Nanobody replacements against a CdiA-CT RNase A domain

A lysine on a target loop, flanked by a glycine and a proline, marks this site on a bacterial CdiA-CT RNase A domain-containing protein from Enterobacterales. Next to that loop lies a helical surface of mixed charged and hydrophobic side chains. All structures and outcomes here come from computation, and no affinity has been measured.

Target: MSSTFKNLNVAESVISRAIYYKRANIKSLLGGGNRGGRLTIVYPAGQEIGYGFSRGSTQRISMRSVRIVIELKEYNGKPYYILTAFPTP

Starting nanobody: QVQLQESGGGLEQAGDSLRLSCAASGLNFDVYSFGWFRQAPGKEREFVAYITGLSDDTYYTNSVKGRFTISRDNAKNTVYLQMNSLKPEDTAVYYCARSRLLLRGFREEDYDYWGQGTQVTVSS

Numbering is sequential along each chain, with no antibody scheme. At the start, the binder's CDR1 lies along the target helix from E12 to Y20, CDR2 meets I26, K27, L30 and K78, and CDR3 reaches both the helix and the backbone of P79. Every replacement is in the binder and is made on the best design so far.

Round 1. S55I + L103G ranks higher than the start and is kept. In CDR2, S55 rests against target L30, whereas I55 lies on P79, a suitable nonpolar partner. In CDR3, L103 only grazes target Y81, while G103 makes a backbone hydrogen bond to K78, perhaps because glycine lets the loop approach more closely. The pose shifts, bringing binder N28 against target Y20 and binder Y50 into a hydrogen bond with the G77 backbone. Neither replacement can be credited alone.

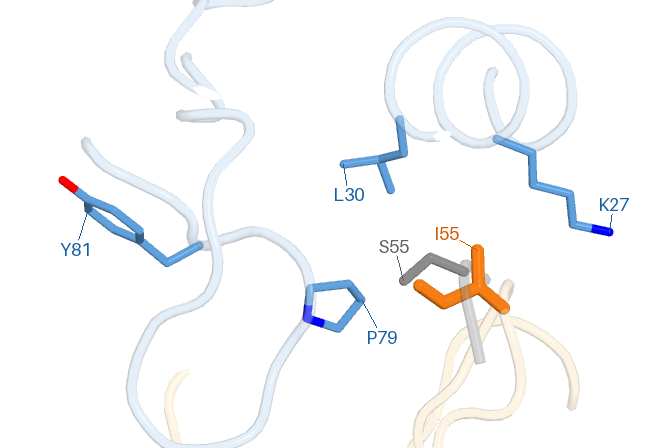
S55I with target K27, L30, P79 and Y81; close-ups show the old side chain in gray, the new one in orange and target residues in blue. Dashes in these pictures mark polar contacts in a single prediction; the discussion ignores those that don't recur across predictions.

Round 2. N28Q is predicted to be tolerated, with no gain, so N28 stays. This CDR1 asparagine hydrogen-bonds to target S16 and touches Y20. The longer glutamine gives up the bond but spreads over S16, R17 and Y20, which may be an even trade.

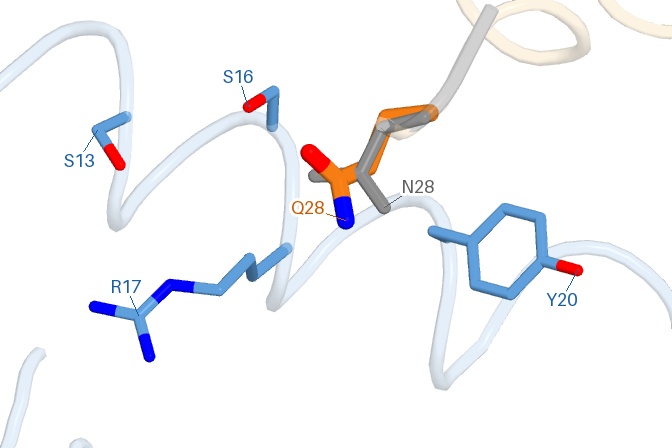
N28Q with target S13, S16, R17 and Y20.

Round 3. N28R + R98Y ranks far lower and is dropped. Before the change, N28 bonds to target S16, and R98 in CDR3 only brushes E12. The variant cannot be placed reliably, so its contacts are unknown. Arginine at 28 could be repelled by target R17, and tyrosine at 98 removes a positive charge near E12, but both explanations are conjecture.

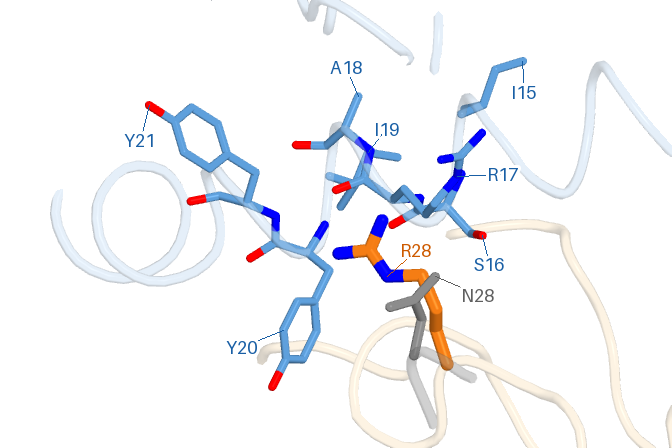
N28R laid onto the earlier design's pose, with target I15 through Y21.

Round 4. Y59F + R104W is predicted to be damaging and is not kept. Y59 in CDR2 hydrogen-bonds to target E74 and touches G77, while R104 in CDR3 leans on N76. Phenylalanine lacks the hydroxyl for that bond, and tryptophan brings a rigid, bulky ring to the target loop. Without a dependable pose, either could be responsible.

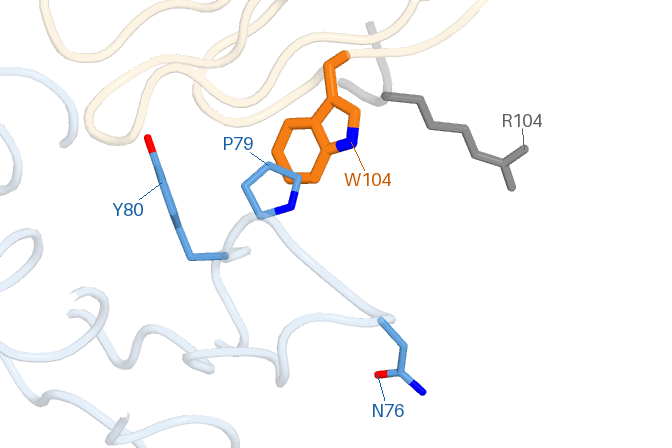
R104W with target N76, P79 and Y80.

Round 5. L54F + S99A + L101F ranks far below the best design so far and is discarded. L54 in CDR2 nestles among target R23, I26, K27 and Y80. In CDR3, S99 hydrogen-bonds to K78, and L101 lies against E12, I15 and S16 with its backbone bonded to E12. The variant's placement is uncertain. The new rings may crowd the helical surface, and alanine cannot make serine's side-chain bond.

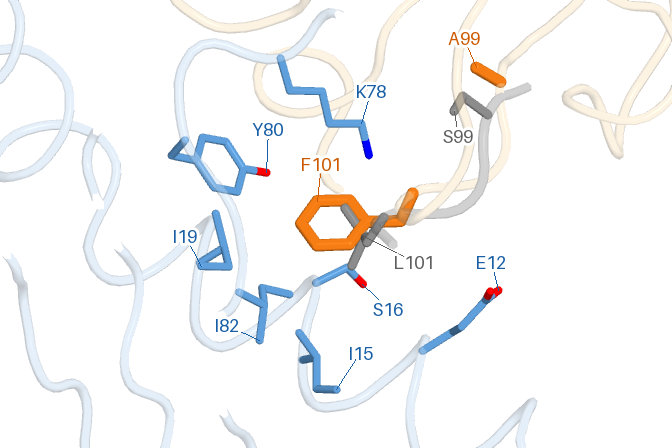
L101F and S99A with target E12, I15, S16, I19, K78, Y80 and I82.

Round 6. N28Q + L54R is predicted to be severely damaging and is set aside. No trustworthy pose emerges, but N28Q alone was neutral, which points to L54R. Leucine can pack against the hydrocarbon portions of target R23 and K27, whereas arginine would bring its own positive charge between them.

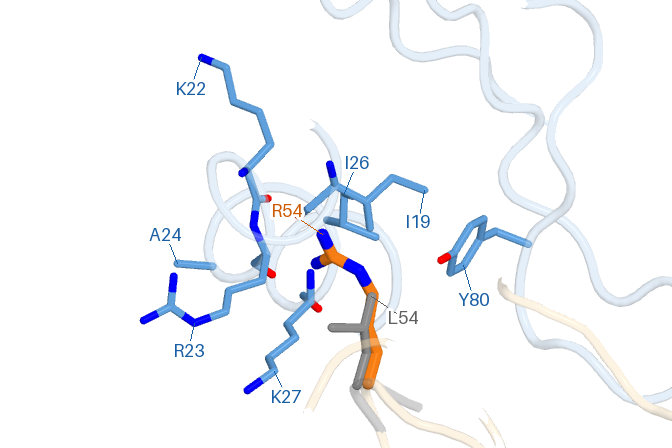
L54R laid onto the earlier design's pose, with target I19, K22, R23, A24, I26, K27 and Y80.

Round 7. With R104P the design ranks far lower, so arginine stays. R104 touches target N76, and the proline variant has no reliable placement. Losing so modest a contact seems too little to explain the drop. Proline restricts the backbone and removes its amide hydrogen, so it may distort CDR3 beside the target loop.

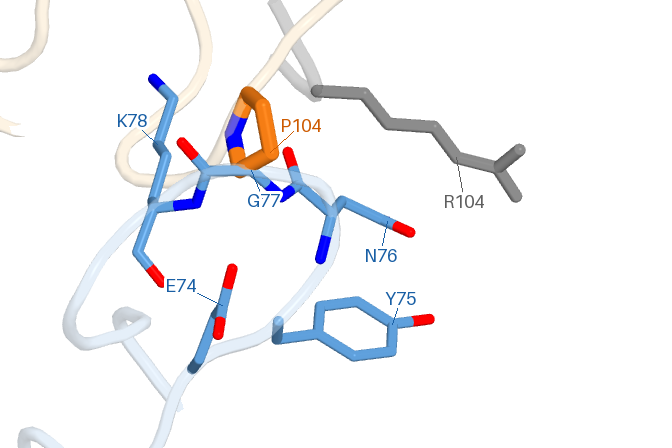
R104P laid onto the earlier design's pose, with target E74 through K78.

Round 8. L54Y also ranks far lower and is rejected. The leucine's contacts with target R23, I26, K27 and Y80 give way to an uncertain pose. This replacement stands alone, so the loss belongs to position 54. Together with the phenylalanine and arginine variants, it suggests a hollow that fits leucine and has little room for more.

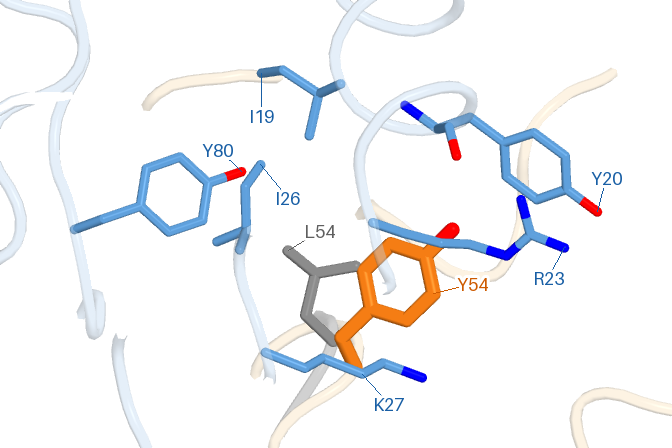
L54Y laid onto the earlier design's pose, with target I19, Y20, R23, I26, K27 and Y80.

Round 9. Y32N + G53M ranks lower and goes no further. Y32 in CDR1 lies against target E12 and S16 and hydrogen-bonds to both, while G53 in CDR2 only skims P79. Asparagine may be too short to reach the helix, and methionine adds bulk where there was no side chain. The pose is too doubtful to tell these effects apart.

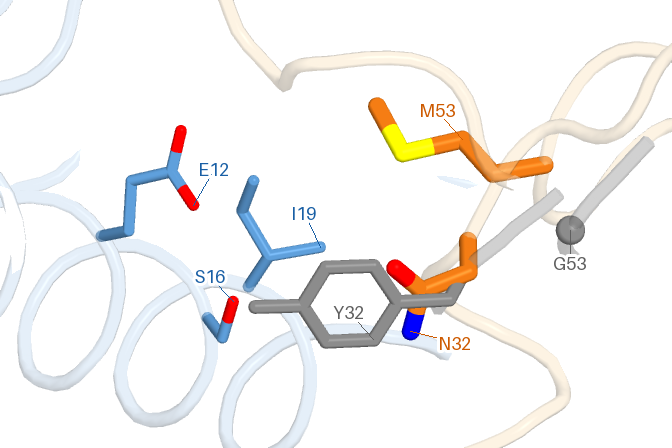
Y32N and G53M with target E12, S16 and I19.

Round 10. Y32L + G103E is predicted to be highly damaging and is dropped. Leucine cannot reproduce the hydrogen bonds from Y32 to target E12 and S16. Glutamate might seem a good partner for K78, but G103 meets that lysine through its backbone and may need glycine's flexibility. With no credible pose, the cause stays open.

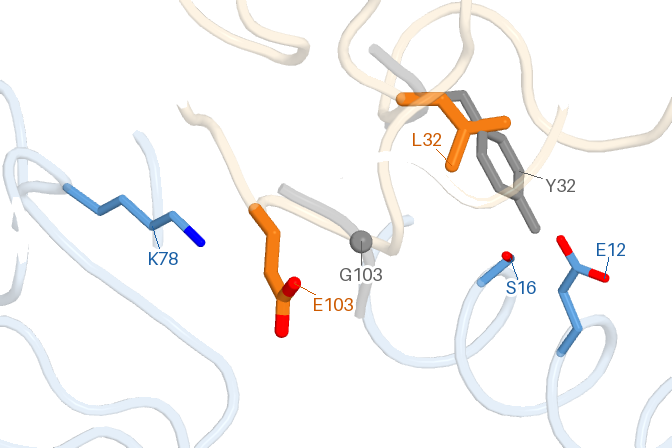
Y32L and G103E with target E12, S16 and K78.

Round 11. S99E is predicted to be advantageous and becomes the best design so far. The serine's hydrogen bond to target K78 becomes a salt bridge, and this charge pairing probably drives the gain. Binder R104 also acquires a backbone hydrogen bond to N76. The design improves even though binder Y50 leaves G77 and R100 loses its backbone bond to K78.

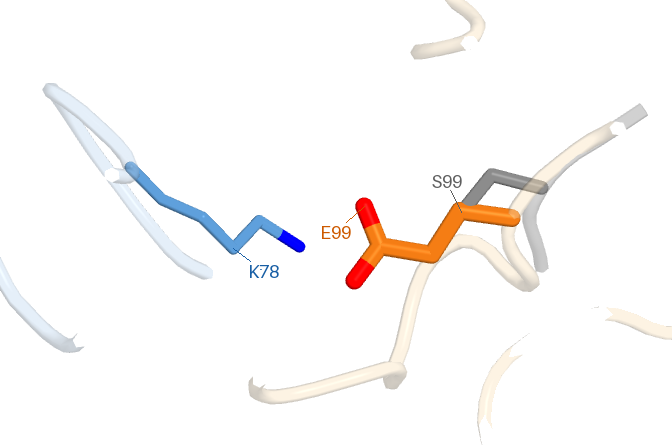
S99E with target K78.

Round 12. N28D + G103L ranks lower and is not carried forward. D28 keeps the hydrogen bond to target S16 and adds contact with R17, while binder D30 gains a salt bridge to R23. Restoring leucine at 103, however, sacrifices the backbone bond to K78. Also lost are the R104 bond to N76 and the contacts of L54 with K27 and L102 with I82. The leucine is the likelier cause, though it is not tested alone.

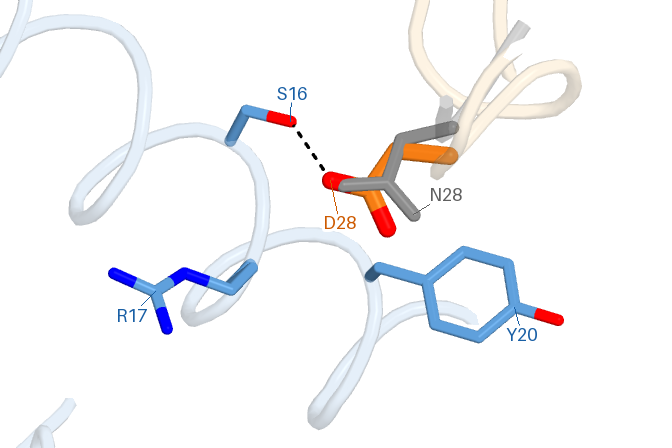
N28D with target S16, R17 and Y20.

Round 13. T52N + L101V + D110N ranks higher and is adopted. In CDR2, N52 retains threonine's contact with target P79 and adds a hydrogen bond to the G77 backbone. The smaller V101 gives up packing against E12 and I15, but keeps its S16 contact and now bonds through its backbone to both E12 and K78. Position 110 in CDR3 has no lasting target contact before or after. Binder Y50 returns to G77, and Y32 bonds to S16 in place of E12. The new bonds to the loop may explain the gain, but no single replacement is isolated.

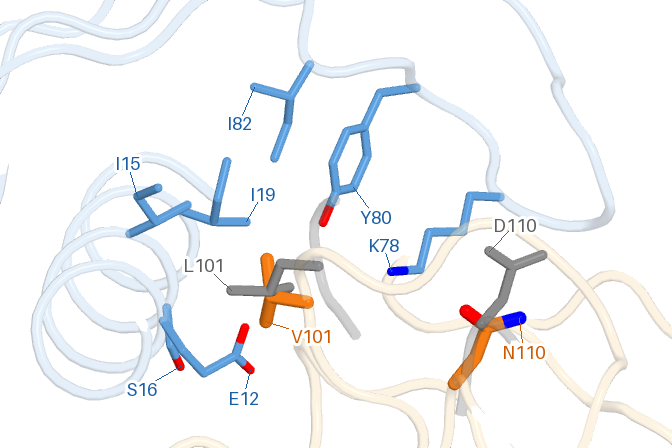
L101V and D110N with target E12, I15, S16, I19, K78, Y80 and I82.

Round 14. G53A + D56G + R104D ranks about level with the best design so far, which stands. A53, like glycine, only skims target P79, and position 56 in CDR2 stays clear of the target. D104 loses arginine's packing on Y75 and Y81 and its hydrogen bond to Y81, but preserves the backbone bond to N76.

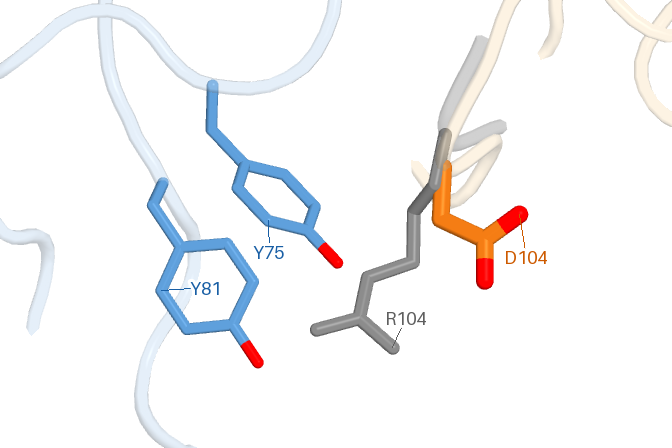
R104D with target Y75 and Y81.

Round 15. R104D alone is predicted to be tolerated, without benefit, and is not kept. Aspartate retains the contact with target Y75 and the backbone bond to N76 but loses Y81, while binder V101 picks up I15. Since reversing the charge changes so little and proline was so costly, the backbone probably matters more here than the side chain.

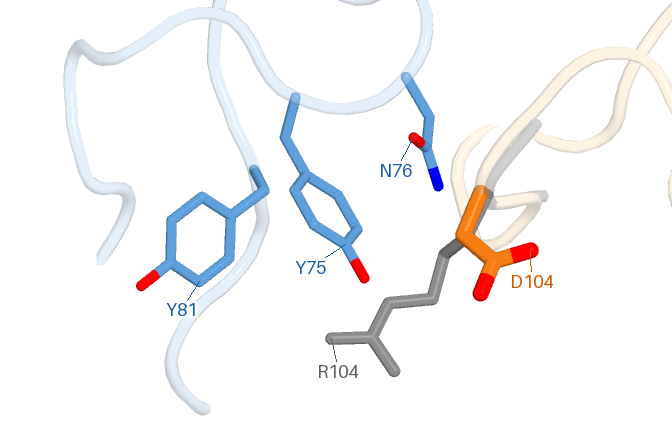
R104D with target Y75, N76 and Y81.

Round 16. D30E + R104D leaves the ranking essentially unchanged and is not adopted. In CDR1, D30 hardly reaches target R23, whereas the longer E30 forms salt bridges with R23 and K27. D104 again holds its backbone bond to N76. Meanwhile binder L54 loses contact with Y80, and Y59 loses its bond to E74. These losses may offset the salt bridges, which could also be worth little if exposed to water.

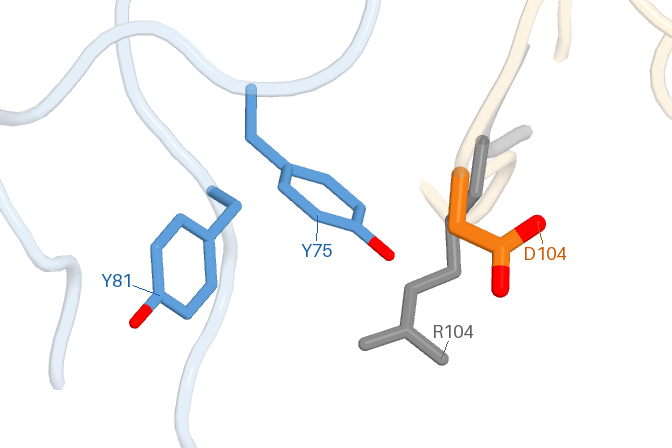
R104D with target Y75 and Y81.

The best design overall comes from round 13 and carries T52N + S55I + S99E + L101V + L103G + D110N. It ranks far higher than the start, and its predicted interface is moderately confident.

Final nanobody: QVQLQESGGGLEQAGDSLRLSCAASGLNFDVYSFGWFRQAPGKEREFVAYINGLIDDTYYTNSVKGRFTISRDNAKNTVYLQMNSLKPEDTAVYYCARERVLGRGFREENYDYWGQGTQVTVSS

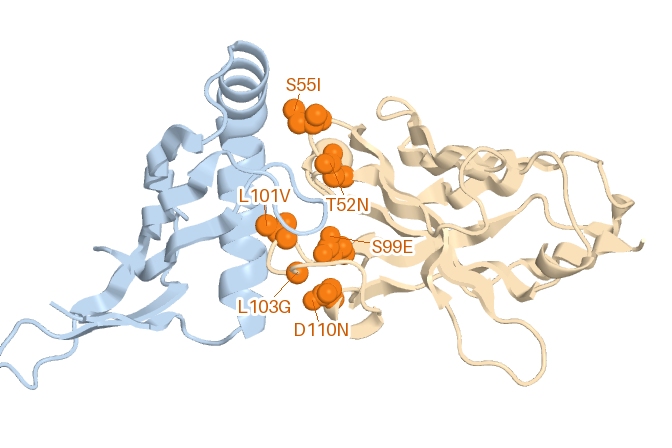
The final complex, with the target in pale blue, the binder in pale orange and side chains that differ from the start as orange spheres.

The predictions favor a binder whose CDR3 backbone, from 100 to 104, hydrogen-bonds to target E12, N76 and K78, with compact valine at 101 and glycine at 103. Glutamate at 99 is the one gain isolated to a single replacement, although its salt bridge to K78 is not among the final model's contacts. In CDR2 they favor leucine at 54 among target R23, I26, K27 and Y80, nonpolar isoleucine at 55, and hydrogen-bonding N52 and Y59 facing G77 and E74. In CDR1, N28 and Y32 supply polar partners for target S16, while V31 covers I19 and Y20.

The clearest things to avoid are tyrosine or arginine at 54 and proline at 104. Variants that replace Y32 or enlarge G103 also rank lower, though always alongside another change. Glutamine at 28 and aspartate at 104 are tolerated, and extra salt bridges from position 30 bring no evident gain. Binder D112 remains close to the like-charged target E12, a possible repulsion that is untested.